# Nanobody mutations against a Venatoribacter cucullus helicase

The target is a helicase from Venatoribacter cucullus, and the sequence used here may be just one domain of it.

Target sequence: MKFPLLLWALSLLMKKAARNNPDFRKQLEGKDFAFQLQTADGGIVRQFVVANNSIRSKRKAHSNPAFTISFKNADTGLRILTSKDKNAFMRAIQEKDIAISGDLSLVMWFQSVSKYLKPSKKK

The site combines a helical stretch carrying Met90, Ile93 and Gln94, a strand from Ala99 to Ser101, a loop through Gly102, and a helix carrying Leu104 and Met108. It offers both hydrophobic side chains and backbone groups available for hydrogen bonding.

Starting nanobody: QVQLVESGGGLVQPGGSLRLSCAASGFFGGIESAYWVRQAPGKGPEWLSHMDLILGRTKYTDSVKGRFTISRDNAKNTLYLQMNSLKPDDTAVYYCVALDSRYGGRLYWGQGTQVTVSS

Modelled complex:
Amino acid sequence: MKFPLLLWALSLLMKKAARNNPDFRKQLEGKDFAFQLQTADGGIVRQFVVANNSIRSKRKAHSNPAFTISFKNADTGLRILTSKDKNAFMRAIQEKDIAISGDLSLVMWFQSVSKYLKPSKKK
Amino acid sequence: QVQLVESGGGLVQPGGSLRLSCAASGFFGGIESAYWVRQAPGKGPEWLSHMDLILGRTKYTDSVKGRFTISRDNAKNTLYLQMNSLKPDDTAVYYCVALDSRYGGRLYWGQGTQVTVSS
Repeated sequence: MKFPLLLWALSLLMKKAARNNPDFRKQLEGKDFAFQLQTADGGIVRQFVVANNSIRSKRKAHSNPAFTISFKNADTGLRILTSKDKNAFMRAIQEKDIAISGDLSLVMWFQSVSKYLKPSKKK
Repeated sequence: QVQLVESGGGLVQPGGSLRLSCAASGFFGGIESAYWVRQAPGKGPEWLSHMDLILGRTKYTDSVKGRFTISRDNAKNTLYLQMNSLKPDDTAVYYCVALDSRYGGRLYWGQGTQVTVSS
């Protein structure tokens, strides 16, 4: 799967969770910000706008994202975003596979909501 | 380039206290905010505390509010996290993070220091 397609699929998963998952909708309450996922060379970029208990997304840089995560390259982005290892994020930071700018509390929010974007066991 | 080095981690008994330090080297004048983040075994990373170095305001996540205190010694370019009333659930690697306003708000991360609260 190519990284631009993964970012597009992520946008669909977030929109679906916003419509269908009450626990995820609770995480959207009161949020009004944009964030951006991209490659460091600027070749791949996607913005995500969290507002009005919903998600919008475009394959385009945002003029004022609250945070940006820049992946070293597309293969690295694919590997990190599809990893099920809870240590992957901090390891990626330590190994300089990602660089982050902006509001750290919202970065941590993004990391914490990833659990709602995956199938969970019933109960 | 900003470099952050955490120290002061170790083994401590429940109810004990520990003070973490984060020494910053390299560029000083552009740091806008400082943070503490931890990652416990088997869990994702958790934001703990924020200090706005321009306005002097501090914020804490609920799980540490009242027990942990973020502070800074400007003369030594050092960030601190005072941790009191420690619990086994506080066992984690602790990272300091600095927000540099100069290059689009880049976050710089330390390599972490281990804190273990046991027996």

Residues are numbered sequentially along each chain, not by an antibody scheme. All structures and binding outcomes described here come from computation, and none has been measured.

At the start, the nanobody's framework residues Pro45, Trp47, Tyr95 and Trp109 lie against the target's helices, while its Gln39 hydrogen-bonds to target Lys86 and Asn87. CDR3 meets the strand and loop.

## 1. V97I and L107V

Both mutations are in CDR3. Binder Val97 rests against target Leu104, while binder Leu107 touches target Ile100 and Leu104 and shares a backbone hydrogen bond with Ile100. After V97I and L107V, the predicted affinity is much lower, so the starting design remains the running best.

The mutant cannot be placed reliably on the target. Reshaping two neighbours of Leu104 may spoil a close fit, though their effects are not separated here.

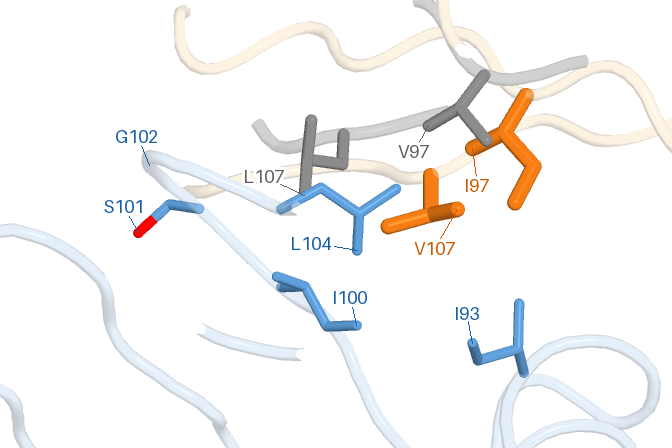
V97I and L107V near target Ile93, Ile100 and Leu104, with old side chains gray, new ones orange and target residues blue. Dashes in these pictures mark polar contacts in a single prediction; a bond that most other predictions lack is treated as absent in the text.

## 2. L99Y, Y103D and R106Q

In CDR3, Leu99 grazes target Gly102, Tyr103 has no lasting target contact, and Arg106 brushes the target strand. The prediction for this mutant versus the running best is far worse, and it is dropped.

No dependable binding mode emerges. Added bulk at position 99 or the more negative charge could be responsible, but the light original contacts do not settle it.

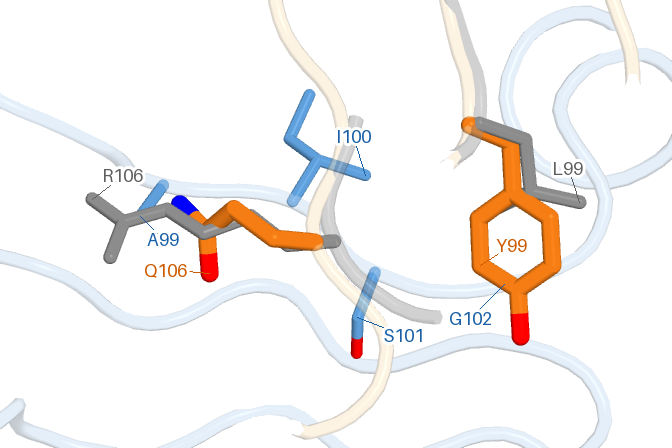
L99Y and R106Q, overlaid on the earlier design's pose, beside target Ala99 to Gly102.

## 3. G30S and G105N

Gly30 in CDR1 makes no steady target contact, and Gly105 in CDR3 forms a backbone-to-backbone hydrogen bond with target Gly102. One would expect this mutant to bind more tightly than the running best, and both mutations are carried forward.

Asn105 keeps the bond and Ser30 adds no contact. Replacing glycines may make the loops less flexible and cheaper to order on binding, but neither mutation can be credited alone.

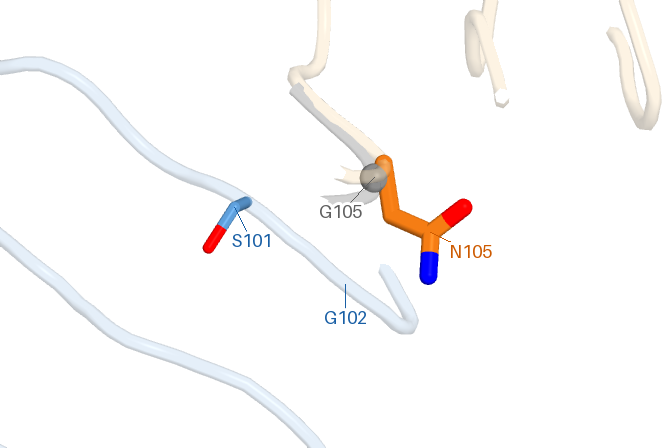
G105N beside target Ser101 and Gly102.

## 4. L55T and R106Q

Leu55 in CDR2 has no stable contact with the target, while Arg106 in CDR3 skims the target strand. After L55T and R106Q, the computed affinity is lower, and the pair is not kept.

Gln106 makes the same faint contacts and Thr55 gains none, so the contacts do not explain the loss.

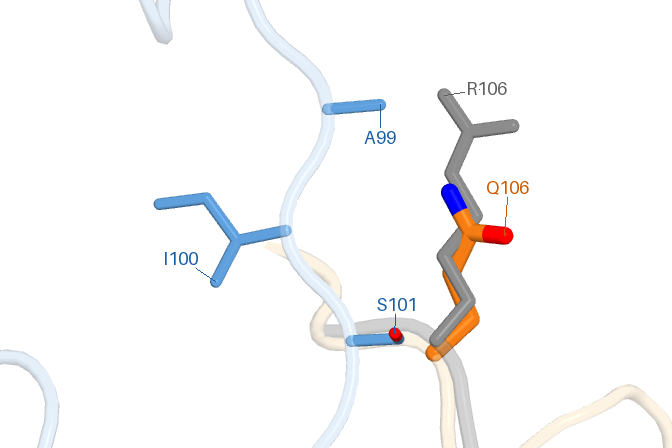
R106Q beside target Ala99, Ile100 and Ser101.

## 5. L107F

Binder Leu107 lies against target Ile100 and Leu104, its backbone bonded to Ile100. Set against the running best, L107F is predicted to be far worse and is discarded.

The mutant has no convincing placement. Phenylalanine is also hydrophobic, but its rigid ring probably suits this space less well than leucine's branched tip.

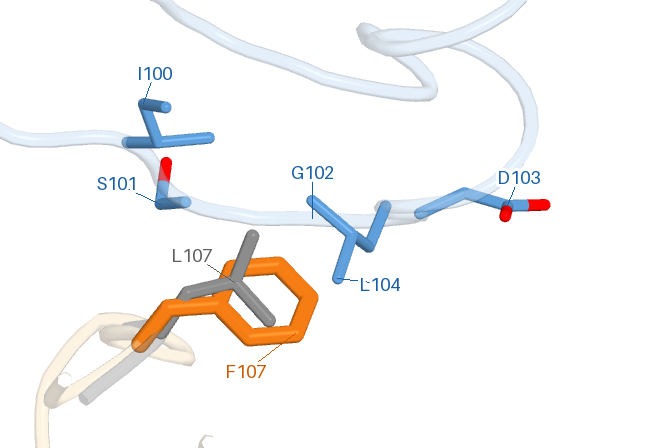
L107F beside target Ile100 to Leu104.

## 6. R106A

This mutation shortens binder Arg106, which lightly touches target Ala99, Ile100 and Ser101. One would expect R106A to bind more weakly than the running best, so arginine stays.

Ala106 still grazes Ile100 and Ser101 but no longer reaches target Ala99. Arginine's length or charge may contribute more than its sparse contacts suggest.

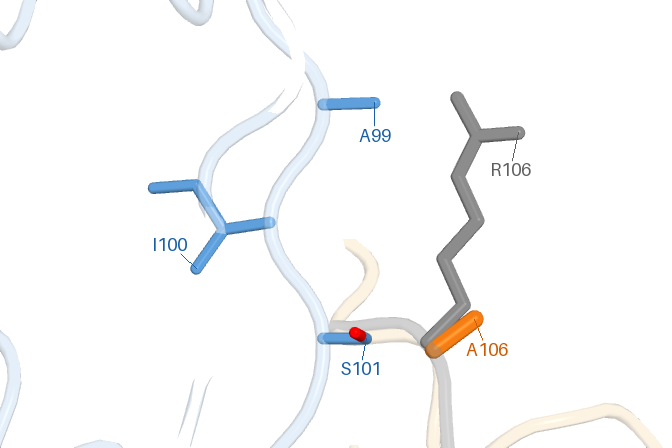
R106A alongside target Ala99, Ile100 and Ser101.

## 7. Y35F

Tyr35 in CDR1 presses against target Leu104, and the mutation removes only its hydroxyl. After Y35F, the modelled affinity is much lower, and tyrosine is retained.

The bound arrangement becomes uncertain. Since the ring is unchanged, the hydroxyl likely has a polar role that packing alone does not capture.

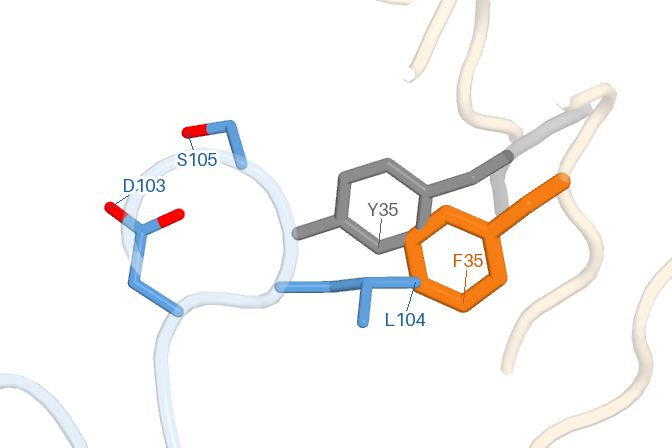
Y35F near target Asp103, Leu104 and Ser105.

## 8. Y35F, L99G and R106I

In the running best, binder Tyr35 contacts target Leu104, Leu99 rests on target Gly102, and Arg106 brushes the strand. The computed comparison puts this mutant far behind, and it is set aside.

Phe35 still touches Leu104 here, Gly99 loses its target contact, and Ile106 only grazes target Ile100 and Ser101. Y35F is damaging by itself and could account for the drop, leaving the other two effects unclear.

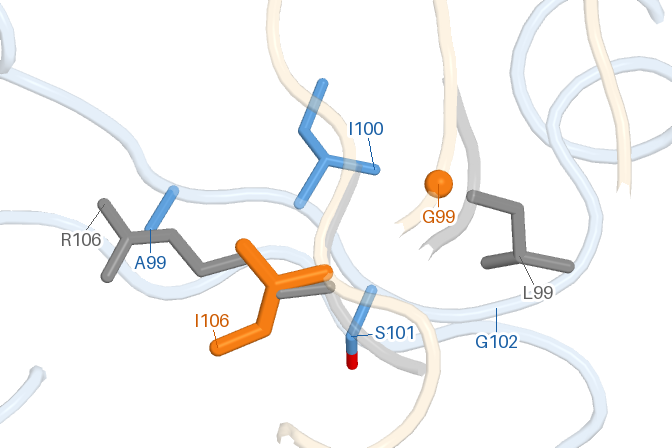
R106I and L99G near target Ala99 to Gly102.

## 9. L99F

Binder Leu99, lying against target Gly102, becomes a larger aromatic residue. One would expect L99F to bind far more weakly than the running best, and it is not adopted.

Despite its size, Phe99 makes only marginal contact with Gly102. The ring may be hard to accommodate without disturbing CDR3.

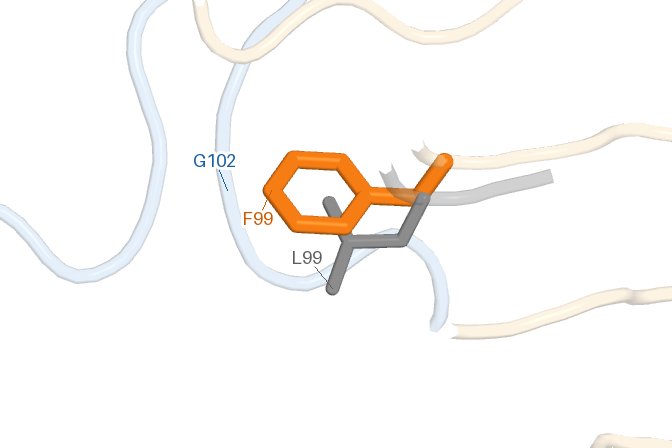
L99F beside target Gly102.

## 10. V97M

Binder Val97 sits at the base of CDR3, touching target Leu104. After V97M, the predicted affinity falls sharply, so valine stays.

No reliable complex is modelled. A long, flexible methionine may crowd a space that compact valine fills well.

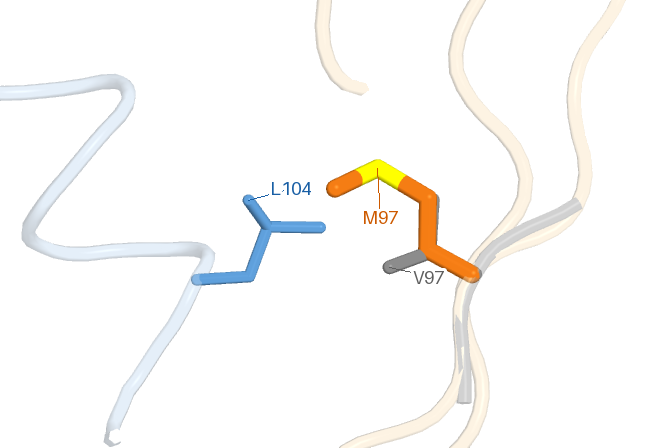
V97M, overlaid on the earlier design's pose, beside target Leu104.

## 11. L107V

Binder Leu107, which contacts target Ile100 and Leu104, is shortened with no accompanying mutation. L107V versus the running best comes out far worse in the prediction and is rejected.

The nanobody again lacks a well-defined position. Valine may be too short to span both target side chains. Together with L107F, this suggests that shape matters here as well as hydrophobicity.

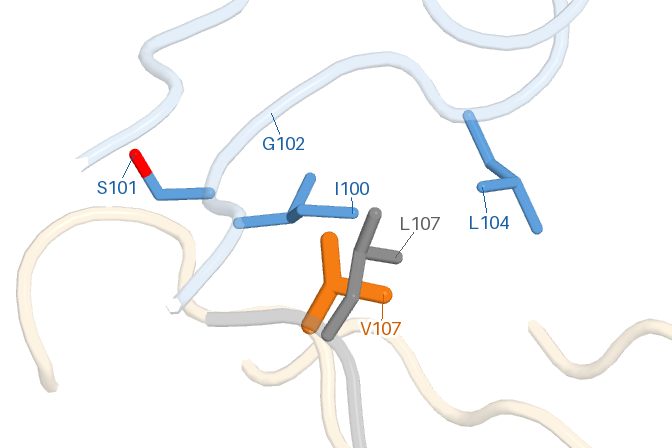
L107V near target Ile100, Ser101, Gly102 and Leu104.

## 12. D52K, L55T and G104Q

Asp52 and Leu55 in CDR2 have no persistent target contacts, and Gly104 in CDR3 just reaches target Ser101. One would expect this mutant to bind much more tightly than the running best, and all three mutations are carried forward.

Lys52 and Thr55 gain no contacts, and Gln104 still only grazes Ser101, so the contacts leave the gain unexplained. The charge reversal or a stiffer CDR3 might help, but no single mutation is isolated.

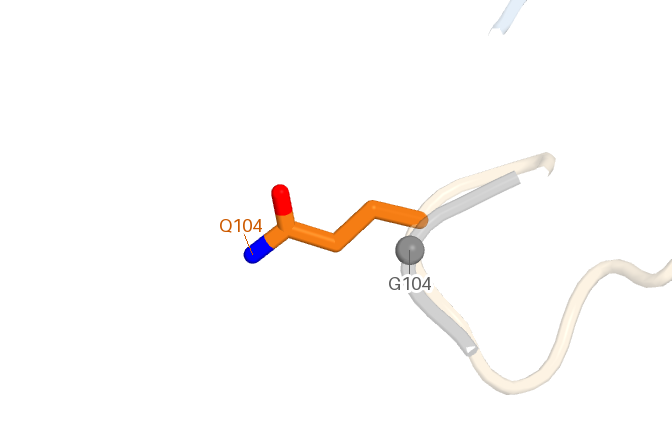
G104Q, with no target residue near enough to be drawn.

## 13. L99A

Binder Leu99 now touches target Gly102 only lightly. After L99A, the predicted affinity is higher, and this mutant becomes the running best.

The alanine has no steady target contact. Elsewhere, binder Tyr35 gains a hydrogen bond to the backbone of target Leu104 and Trp47 settles against target Ser105, while Gln39 loses its packing against target Asn87. Trimming the side chain may let neighbouring residues seat better, consistent with the poor predictions for mutants carrying rings here.

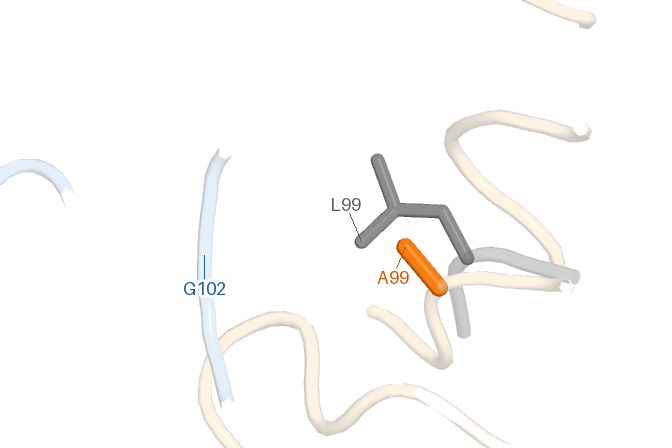
L99A beside target Gly102.

## 14. R106K and L107K

Binder Arg106 skims the target strand, while Leu107 fits against target Ile100 and Leu104. Relative to the running best, the double lysine mutant is predicted to be far worse and is dropped.

Lys106 grazes target Ile100 and Ser101. Lys107 keeps the backbone bond to Ile100 and adds a hydrogen bond to the backbone of target Gly102, but loses leucine's packing. Binder Tyr35 loses its bond to Leu104, while Trp109 gains contact with target Met108. The new interactions probably cannot repay the lost ones.

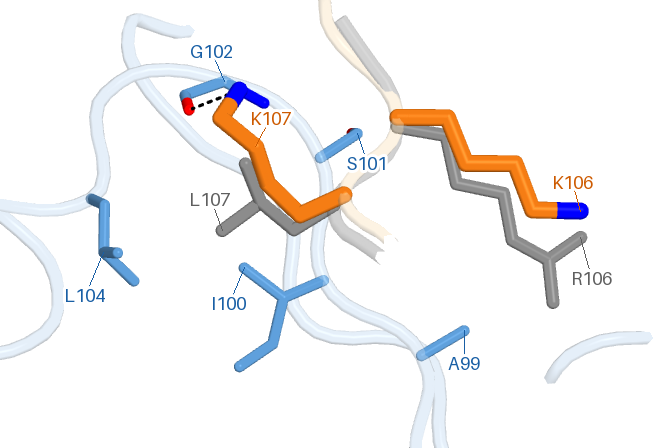
L107K and R106K beside target Ala99 to Gly102 and Leu104.

## 15. Y35F and Q104Y

Binder Tyr35 both touches target Leu104 and bonds to its backbone, while binder Gln104 brushes target Ser101 and Gly102. One would expect this mutant to bind far more weakly than the running best, and neither mutation is kept.

No trustworthy pose results. Phenylalanine cannot make the hydroxyl's hydrogen bond, a likely cause given Y35F alone, although Q104Y may contribute.

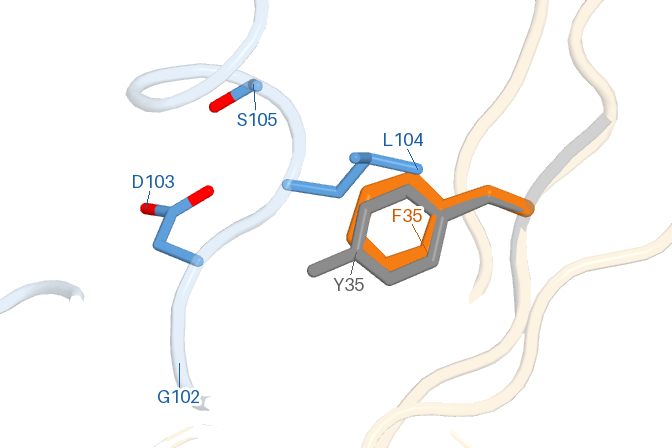
Y35F, overlaid on the earlier design's pose, near target Gly102 to Ser105.

## The final design

The best design overall is mutant 13, carrying G30S, D52K, L55T, L99A, G104Q and G105N. It is predicted to bind far better than the start, with a confidently modelled interface.

Final sequence: QVQLVESGGGLVQPGGSLRLSCAASGFFGSIESAYWVRQAPGKGPEWLSHMKLITGRTKYTDSVKGRFTISRDNAKNTLYLQMNSLKPDDTAVYYCVAADSRYQNRLYWGQGTQVTVSS

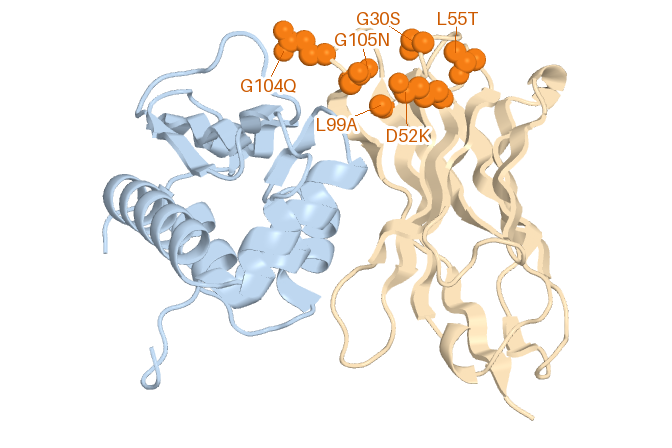
The whole final complex, with the target pale blue, the binder pale orange and side chains that differ from the start as orange spheres.

## What this target wants from a binder

The predictions favor a closely fitted hydrophobic surface around target Leu104. On the binder, that means tyrosine at 35 for its ring and hydroxyl, compact valine at 97, and leucine at 107. Framework residues Val37, Pro45, Trp47, Tyr95 and Trp109 extend this surface over target Met90, Ile93 and Met108, although none is varied here.

Hydrogen bonds border the patch. The backbones of binder Asn105 and Leu107 pair with target Gly102 and Ile100, binder Gln39 bonds to target Lys86 and Asn87, and binder Gly110 bonds to target Gln94.

Around that core, the predictions favor alanine at binder position 99 and arginine at 106. G30S with G105N, and D52K with L55T and G104Q, are supported only as groups. The predictions argue against removing the hydroxyl at 35, lengthening 97 to methionine, placing an aromatic ring at 99, or replacing Leu107 with a shorter, aromatic or charged side chain.